# Nanobody recognition of a Burkholderiales helix-turn-helix protein

The target was a helix-turn-helix protein from Burkholderiales, or possibly one domain of it: MDEQRKATLVKAVGRAIAARRAEAGLSQEAVAEALGISREAVSRMETGAAVPSVVRLAELAEIFECELEALIAEASNRKLDQAQRIAEMLDGLTLEKREILMGVIRQVVSGFSKD

The starting nanobody, numbered sequentially rather than by an antibody scheme, was: QVQLVESGGGLVQAGGSLRLSCAVSGRPFNIFVMGWFRQAPGKEREFVAGISRRGLKTYVADSAKGRFTISRDNAKNSVYLQMDSLKPEDTALYYCAANLRGYPSDSDKFLREGYWGQGTQVTVSS

A model of the two together, with the target as the first chain:
Amino acid sequence: MDEQRKATLVKAVGRAIAARRAEAGLSQEAVAEALGISREAVSRMETGAAVPSVVRLAELAEIFECELEALIAEASNRKLDQAQRIAEMLDGLTLEKREILMGVIRQVVSGFSKD
Amino acid sequence: QVQLVESGGGLVQAGGSLRLSCAVSGRPFNIFVMGWFRQAPGKEREFVAGISRRGLKTYVADSAKGRFTISRDNAKNSVYLQMDSLKPEDTALYYCAANLRGYPSDSDKFLREGYWGQGTQVTVSS
């Protein structure tokens, strides 16, 4: 993996950490206290200046109450996350209702595809 | 200063229900993993239930599974214990606990590092 791709990945992980922290309603200080580290160490992970270990990522996922994969997902994987959310919304529907909804989604997507 | 204030205890017949509440102040509530513990006379304080910071994960001790439910309302800075199908052996002083670290089921971390309320008495008569 070349140097530029490594830097991009590390920064993407940092942005994911910051995003999940914000969704959890936690300050960097709160996360630092929960982990027993400095706020600066949290800031360095979020900016990509420090690369968190797999264990650290698991701890963050627990604190944020998110899936570990959400902390390592890149922008290119966002469609898969959205698809899973849609699948969860469909779980409570009958087959007939799912088919109707899929038809609606298809029409909306067709209308947006030229923009 | 972190303060935890339990309420909702009382006397109830076996098979009855109670809802305990714990109001937390002094620090932002959403940073805390919360738990309920109980202590019967002559016994050590034991874990009853725990809940994660956002409320997405809960744990209930085997002795209370299917009967007790822990929940939280972060907007009201409160954690709750709904106790159904109460038995005389549930008679105890119930404590609310808060911790900045660890898992909601990590009773040792609560006991060592937690913030504690003064407790509310639950008495279940036969």
């Amino acid at each position: 993996m070349d140097e530029q791709r490594k830097a991009t990945l590390v920064k993407a992980v940092g942005r994911a950490i910051a995003a999940r922290r914000a969704e959890a309603g936690l300050s960097q200080e709160a996360v630092a206290e929960a982990l027993g580290i400095s706020r600066e160490a949290v800031s360095r992970m979020e900016t990509g200046a420090a690369v968190p270990s797999v264990v650290r990522l698991a701890e963050l996922a627990e604190i944020f109450e998110c899936e570990l994969e959400a902390l390592i997902a890149e922008a290119s994987n966002r469609k898969l996350d959205q698809a899973q959310r849609i699948a969860e919304m469909l779980d409570g529907l009958t087959l007939e209702k799912r088919e109707i909804l899929m038809g609606v989604i298809r029409q909306v997507v067709s209308g947006f595809s030229k923009d | 200063q972190v303060q935890l204030v339990e309420s909702g205890g009382g006397l109830v017949q076996a098979g009855g229900s109670l809802r305990l509440s714990c109001a937390v102040s002094g620090r932002p509530f959403n940073i805390f993993v919360m738990g309920w513990f109980r202590q019967a006379p002559g016994k050590e304080r034991e874990f009853v239930a725990g809940i994660s910071r956002r409320g997405l994960k809960t744990y209930v001790a085997d002795s209370a599974k299917g009967r007790f439910t822990i929940s939280r309302d972060n907007a009201k800075n409160s954690v709750y214990l709904q106790m159904d199908s109460l038995k005389p052996e549930d008679t105890a002083l119930y404590y609310c606990a808060a911790n900045l670290r660890g898992y909601p089921s990590d009773s040792d971390k609560f006991l060592r590092e937690g913030y504690w309320g003064q407790g509310t008495q639950v008495t279940v008569s036969s």

Nothing was measured; all structures and effects on binding were computed.

## CDR1 and CDR2 at the target's loops

The first trial paired Asn30Glu in CDR1 with Tyr103Phe in CDR3 and came out behind the starting design in the prediction. Asn30 had hydrogen-bonded to the backbone of target Gly25, and Tyr103 had rested against target Glu62. The variant could not be placed reliably. Both replacements removed hydrogen-bond donors, and either might have been responsible.

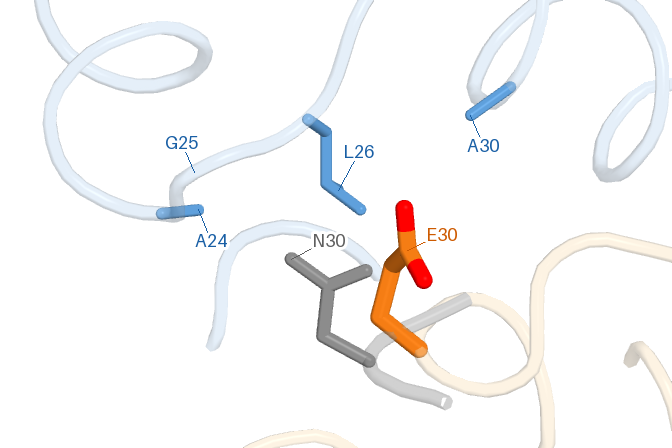
Asn30Glu near target Ala24, Gly25, Leu26 and Ala30, with the old side chain gray, the new one orange and target residues blue. Here and below, any dashes link polar atoms that lie close in one sampled model; the text follows the consensus of the predictions, so the two can differ.

Ser52Gly and Lys57Ser, both in CDR2, improved predicted binding and were carried forward. Position 52 lost its hydrogen bond to target Glu65, but Ser57 bonded to that glutamate through both backbone and side chain, where lysine had only grazed it. Tyr103 meanwhile lost its packing against target Glu62. The two smaller residues may have let the loop settle around Glu65.

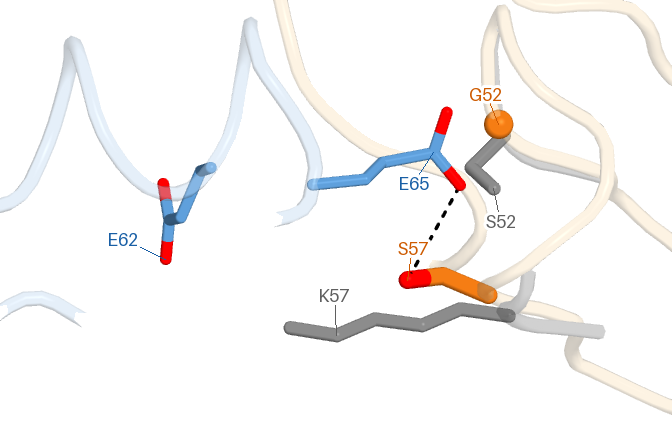
Ser52Gly and Lys57Ser with target Glu62 and Glu65.

Arg53Tyr fell far behind the best design so far in the prediction. Arg53 had lain against target Leu26 and Ile63 while its backbone bonded to Glu65. With tyrosine, no dependable binding mode emerged, perhaps because a rigid ring could not follow this nonpolar patch as arginine's flexible chain had.

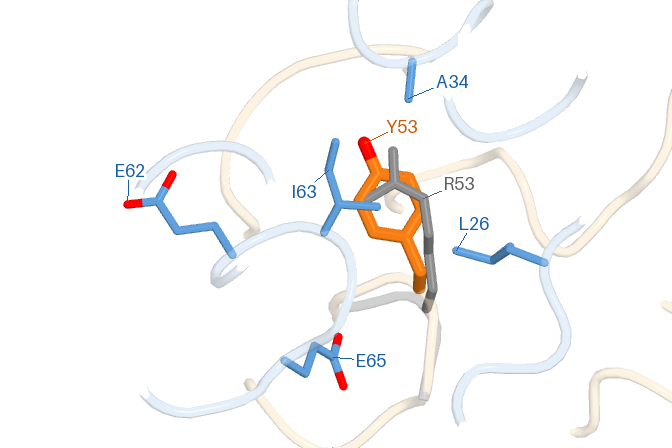
Arg53Tyr among target Leu26, Ala34, Glu62, Ile63 and Glu65.

Arg54Lys was strongly disfavored by the calculation. Arg54 had packed against target Ala24 and Glu65, hydrogen-bonded to the backbone of Phe64, and used its own backbone to bond to Glu65. Lysine kept the charge but left the complex uncertain, suggesting that the shape and multiple donors of the guanidinium group mattered.

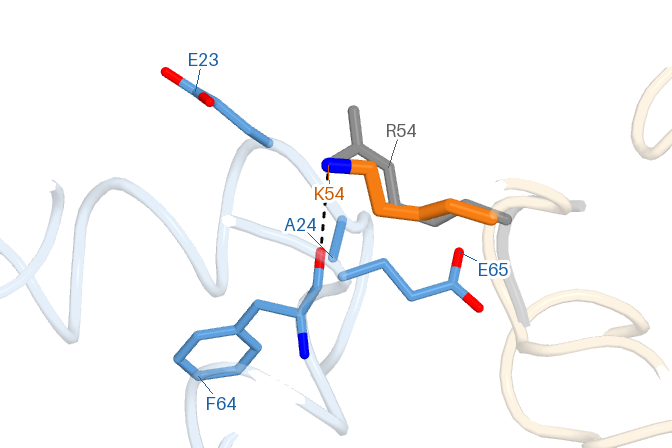
Arg54Lys beside target Glu23, Ala24, Phe64 and Glu65.

Combining Asn30Ser with Ser57Met greatly reduced predicted binding. The replacements altered hydrogen-bond partners of target Gly25 and Glu65 at once, and the nanobody found no convincing position. This trial alone could not apportion the loss.

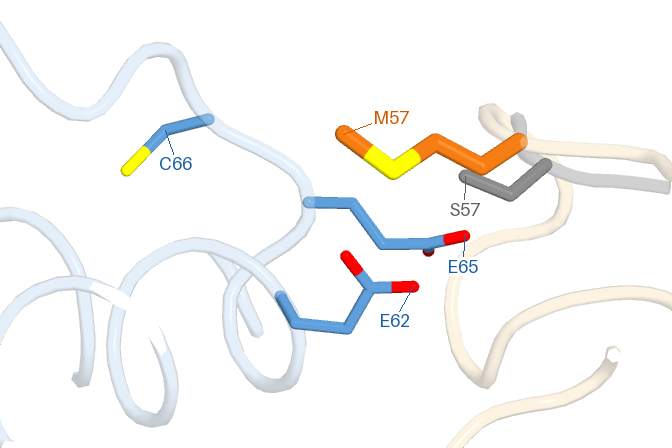
Ser57Met near target Glu62, Glu65 and Cys66.

Ser57Gly came out far behind in the prediction. Serine had made both backbone and side-chain bonds to target Glu65, whereas the glycine variant had no reliable placement. Removing the hydroxyl, loosening the loop, or both could account for this.

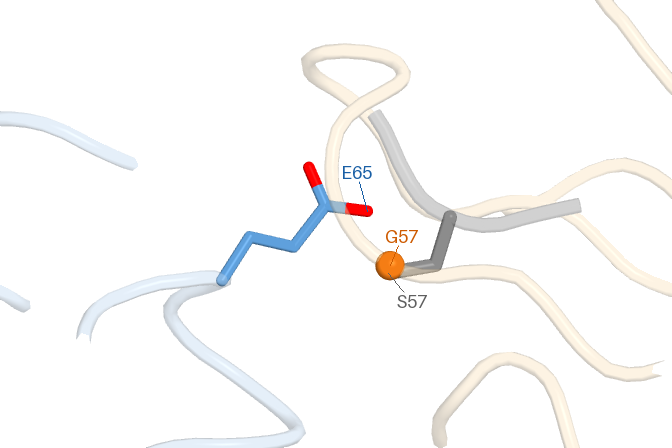
Ser57Gly beside target Glu65.

Asn30Ser on its own reduced predicted binding. The bond to the backbone of target Gly25 disappeared, and serine, probably too short to reach, made no lasting contact. The loss was smaller than with Ser57Met added, implying that methionine had carried a cost of its own.

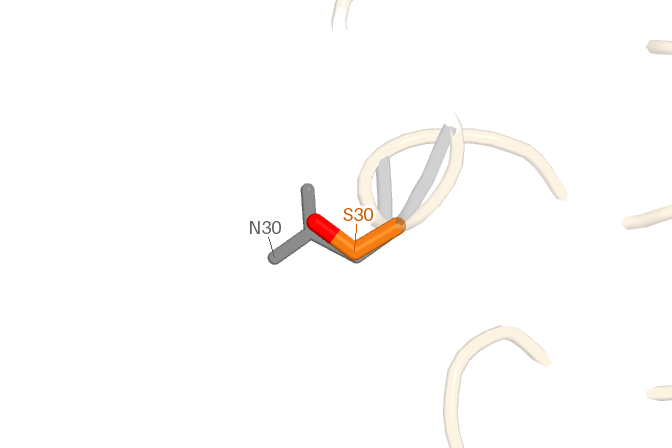
Asn30Ser, with the earlier binder laid onto the new pose and no target residue near enough to draw.

## The helical surface and neighboring Glu65

Leu100Val in CDR3 was favored by the calculation and joined Gly52 and Ser57 in the best design so far. Both leucine and valine packed against Glu33, in a target helix, so the contacts did not explain the gain.

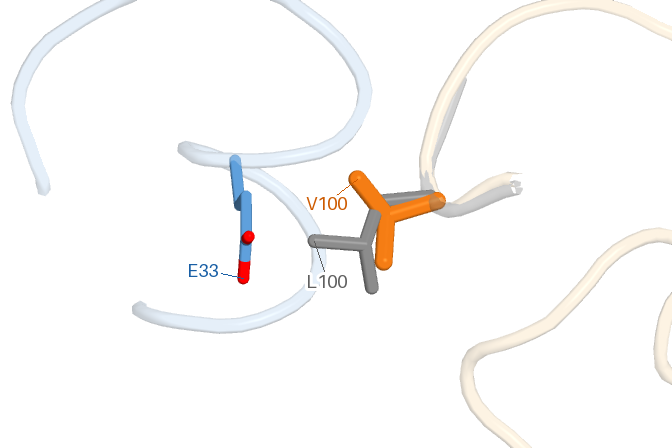
Leu100Val beside target Glu33.

With Arg53Lys and Leu56Ile, predicted binding dropped sharply. Both positions kept their backbone bonds to target Glu65, and Ile56 still packed against it, but Lys53 lacked arginine's contact with target Ile63. The nanobody shifted: Arg54 gained a salt bridge and Gly55 a backbone bond to Glu65, while Arg101 came against target Glu33. In exchange, Arg27 lost its salt bridge to Glu33, Val100 its packing there, and Asn30 its bond to target Gly25. The added contacts apparently could not repay these losses.

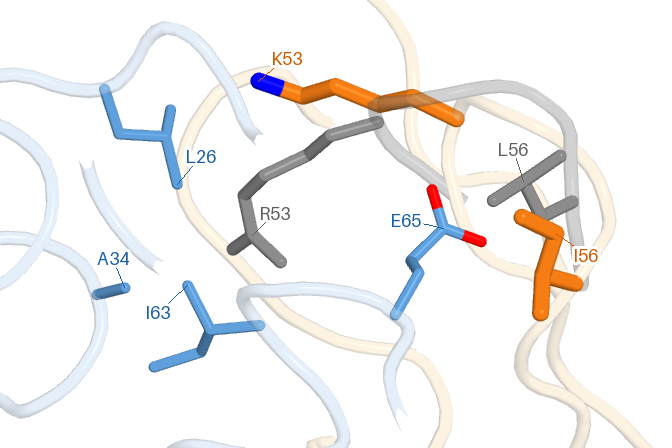
Arg53Lys and Leu56Ile with target Leu26, Ala34, Ile63 and Glu65.

The CDR3 pair Arg101Leu and Tyr103Arg was heavily disfavored in the prediction. Arg101 had leaned on target Ala34, while Tyr103 only brushed target Glu62. The variant yielded no trustworthy complex. Leucine may have lacked arginine's reach, although the new charge at 103 could also have contributed.

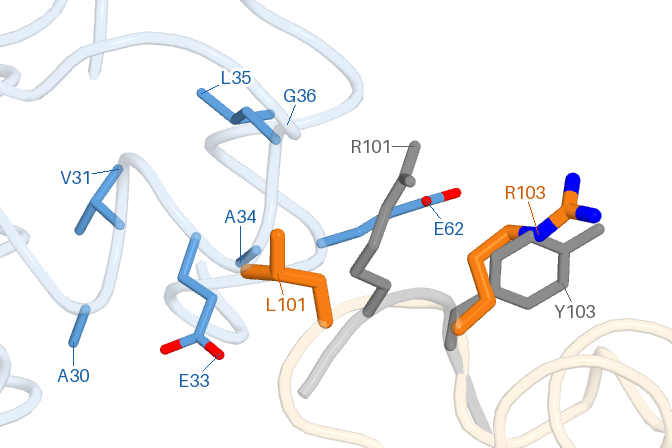
Arg101Leu and Tyr103Arg, laid onto the earlier pose, near target Glu33, Ala34, Leu35 and Glu62.

Arg27Asn with Leu56Arg greatly reduced predicted binding. Arg56 preserved leucine's backbone bond and packing with target Glu65, but the short, neutral Asn27 made no persistent contact where arginine had paired with target Glu33. The missing salt bridge was the likelier cause, though neither replacement was tested alone.

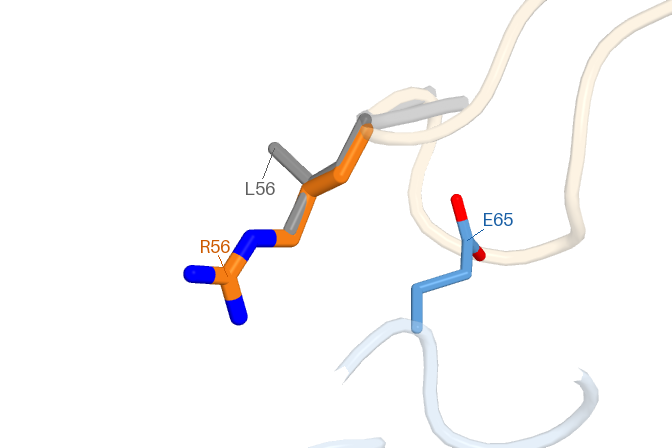
Leu56Arg beside target Glu65.

Arg101Ala and Tyr103Asn together finished far behind in the calculation. Alanine removed most of the side chain that had met target Ala34, asparagine replaced a ring at the fringe of target Glu62, and the binding mode became uncertain. Both CDR3 pairs had removed Arg101, which suggested a role for it without isolating one.

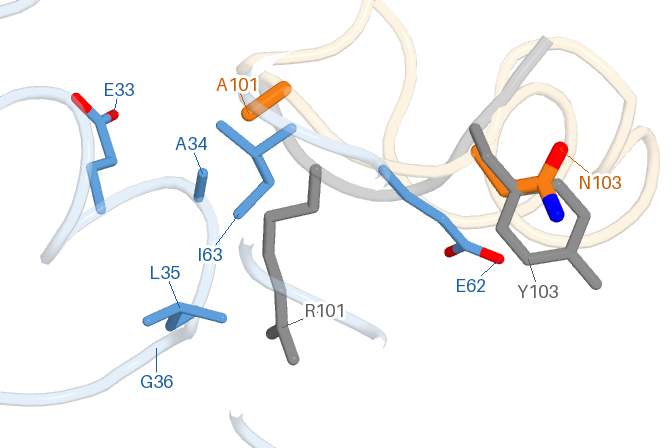
Arg101Ala and Tyr103Asn, laid onto the earlier pose, near target Glu33, Ala34, Glu62 and Ile63.

Arg27Ser plus Leu56Trp was strongly disfavored by the calculation, which gave no reliable arrangement of the two proteins. Serine could not supply the salt bridge to target Glu33, and tryptophan may have been too bulky for leucine's place against target Glu65.

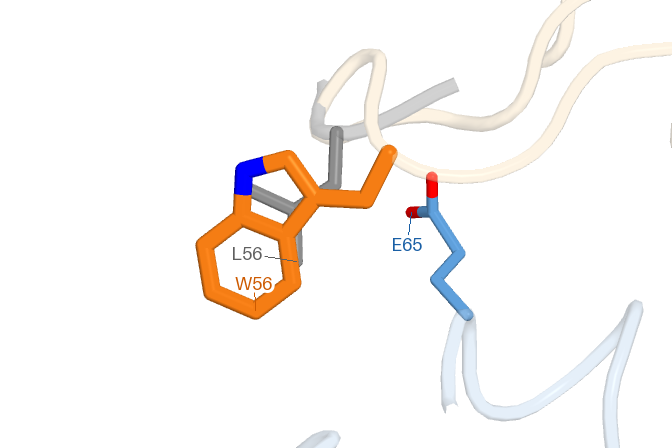
Leu56Trp beside target Glu65.

## The CDR2 turn and the edge of CDR3

Arg53Glu with Arg54Leu left predicted binding much reduced. The arginines had covered target Ile63, Ala24 and Glu65, and without them the nanobody could not be docked with confidence. Glutamate probably faced repulsion from target Glu62 and Glu65, while leucine's side chain could not hydrogen-bond to the backbone of target Phe64.

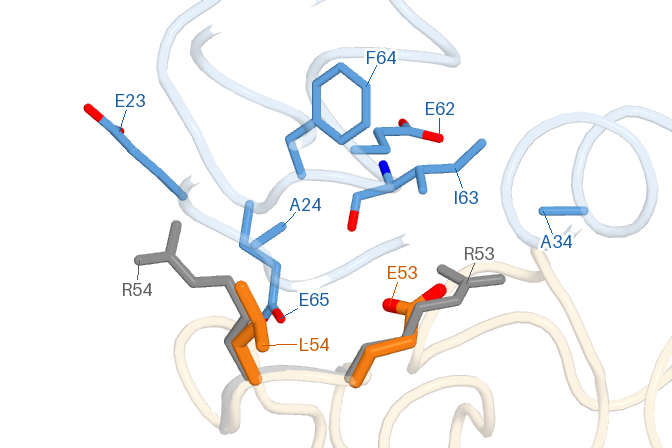
Arg53Glu and Arg54Leu, laid onto the earlier pose, near target Ala24, Glu62, Ile63, Phe64 and Glu65.

The trial of Arg54Tyr and Tyr103Lys came out far behind in the prediction, with no well-defined complex. Arg54 had engaged target Ala24, Phe64 and Glu65, whereas Tyr103 had scarcely reached target Glu62. Together with the result for Arg54Lys, this pointed toward position 54.

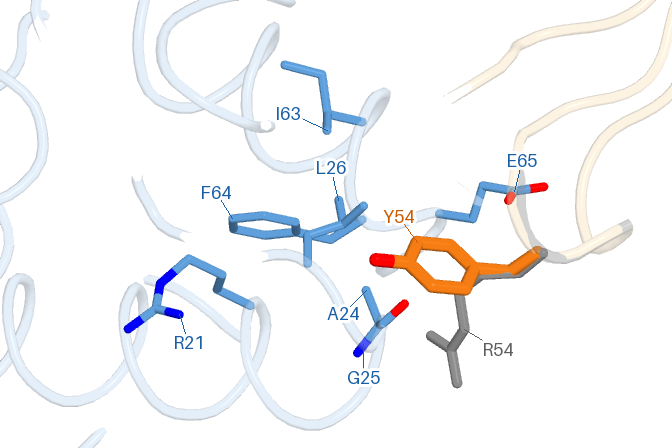
Arg54Tyr, laid onto the earlier pose, near target Arg21, Ala24, Phe64 and Glu65.

Gly55Arg sharply reduced predicted binding. Old and new residues alike made only glancing contact with target Glu65, so the contacts offered no explanation. Glycine can adopt backbone angles that other residues resist, and the turn may have depended on this.

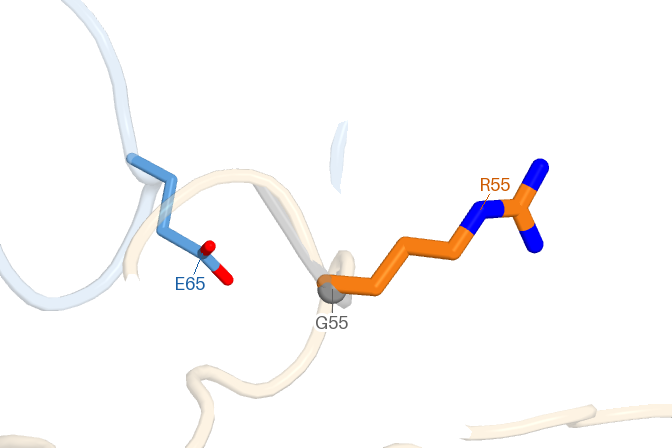
Gly55Arg near target Glu65.

Arg54Asp and Leu56Lys were heavily disfavored by the calculation. Both original residues had held target Glu65 through packing and backbone bonds, but the variant had no credible placement. Aspartate put a short, negative side chain near that glutamate, a plausible source of repulsion.

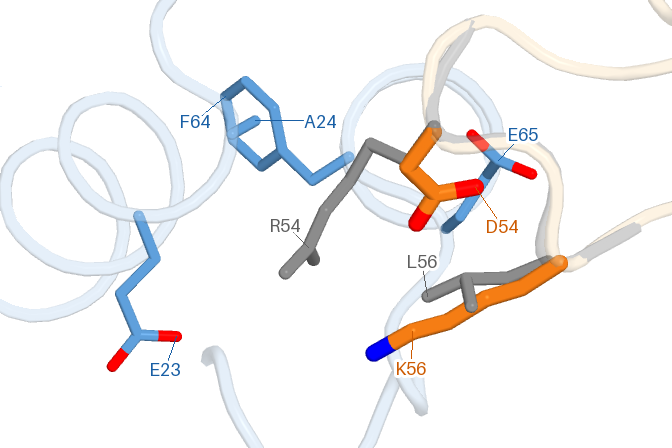
Arg54Asp and Leu56Lys, laid onto the earlier pose, near target Glu23, Ala24, Phe64 and Glu65.

Leu56Lys and Tyr103Ala improved predicted binding and were kept. Lys56 retained the backbone bond and packing with target Glu65, and Ala103, like tyrosine, only skimmed target Glu62. These unchanged contacts did not explain the gain, and neither replacement could be credited alone. Lysine may have suited the acidic surroundings, and its acceptance here suggested that Arg54Asp had driven the preceding loss.

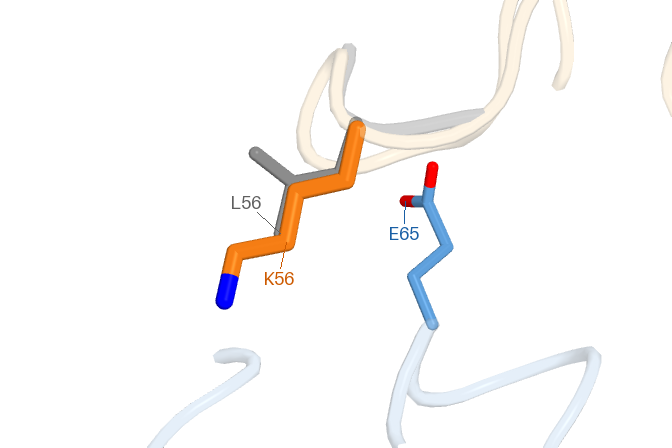
Leu56Lys beside target Glu65.

## The interface as a whole

The best design overall carried Ser52Gly, Leu56Lys, Lys57Ser, Leu100Val and Tyr103Ala. It came out far ahead of the start in the prediction, with a confidently modelled interface.

Its sequence was: QVQLVESGGGLVQAGGSLRLSCAVSGRPFNIFVMGWFRQAPGKEREFVAGIGRRGKSTYVADSAKGRFTISRDNAKNSVYLQMDSLKPEDTALYYCAANVRGAPSDSDKFLREGYWGQGTQVTVSS

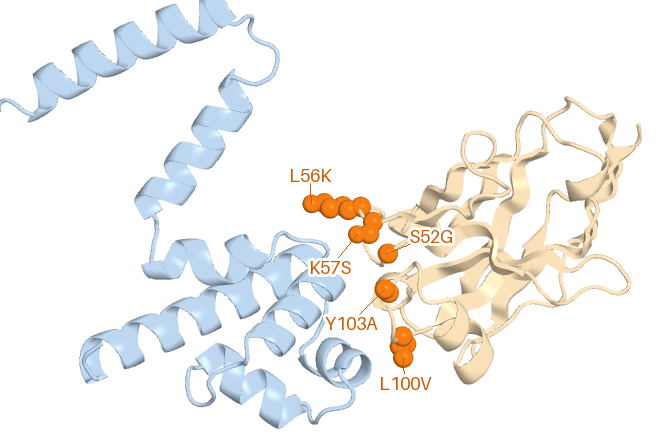
The final complex, with the target pale blue, the binder pale orange and side chains that differ from the start as orange spheres.

The predictions favored a CDR2 loop that gripped target Glu65 through backbone hydrogen bonds from positions 53, 54, 56 and 57. They preferred arginine at 53, lying against target Leu26 and Ile63, and at 54, reaching target Ala24 and the Phe64 backbone. Glycine suited 55, and a small, polar serine suited 57 in the company of Gly52. Position 56 accepted leucine or lysine, both able to pack against Glu65.

Elsewhere, the favored designs kept Arg27 for a salt bridge to target Glu33, Asn30 for a bond to the target's Gly25 backbone, and Arg101 against target Ala34. Compact valine was preferred to leucine at 100, and 103 did not need an aromatic ring, at least alongside Lys56. The calculations argued against replacing Arg53 or Arg54, even with charge preserved, against arginine at 55, and against stripping Ser57 or shortening Asn30. Removing Arg27 or Arg101 was also disfavored, although that evidence came only from paired replacements.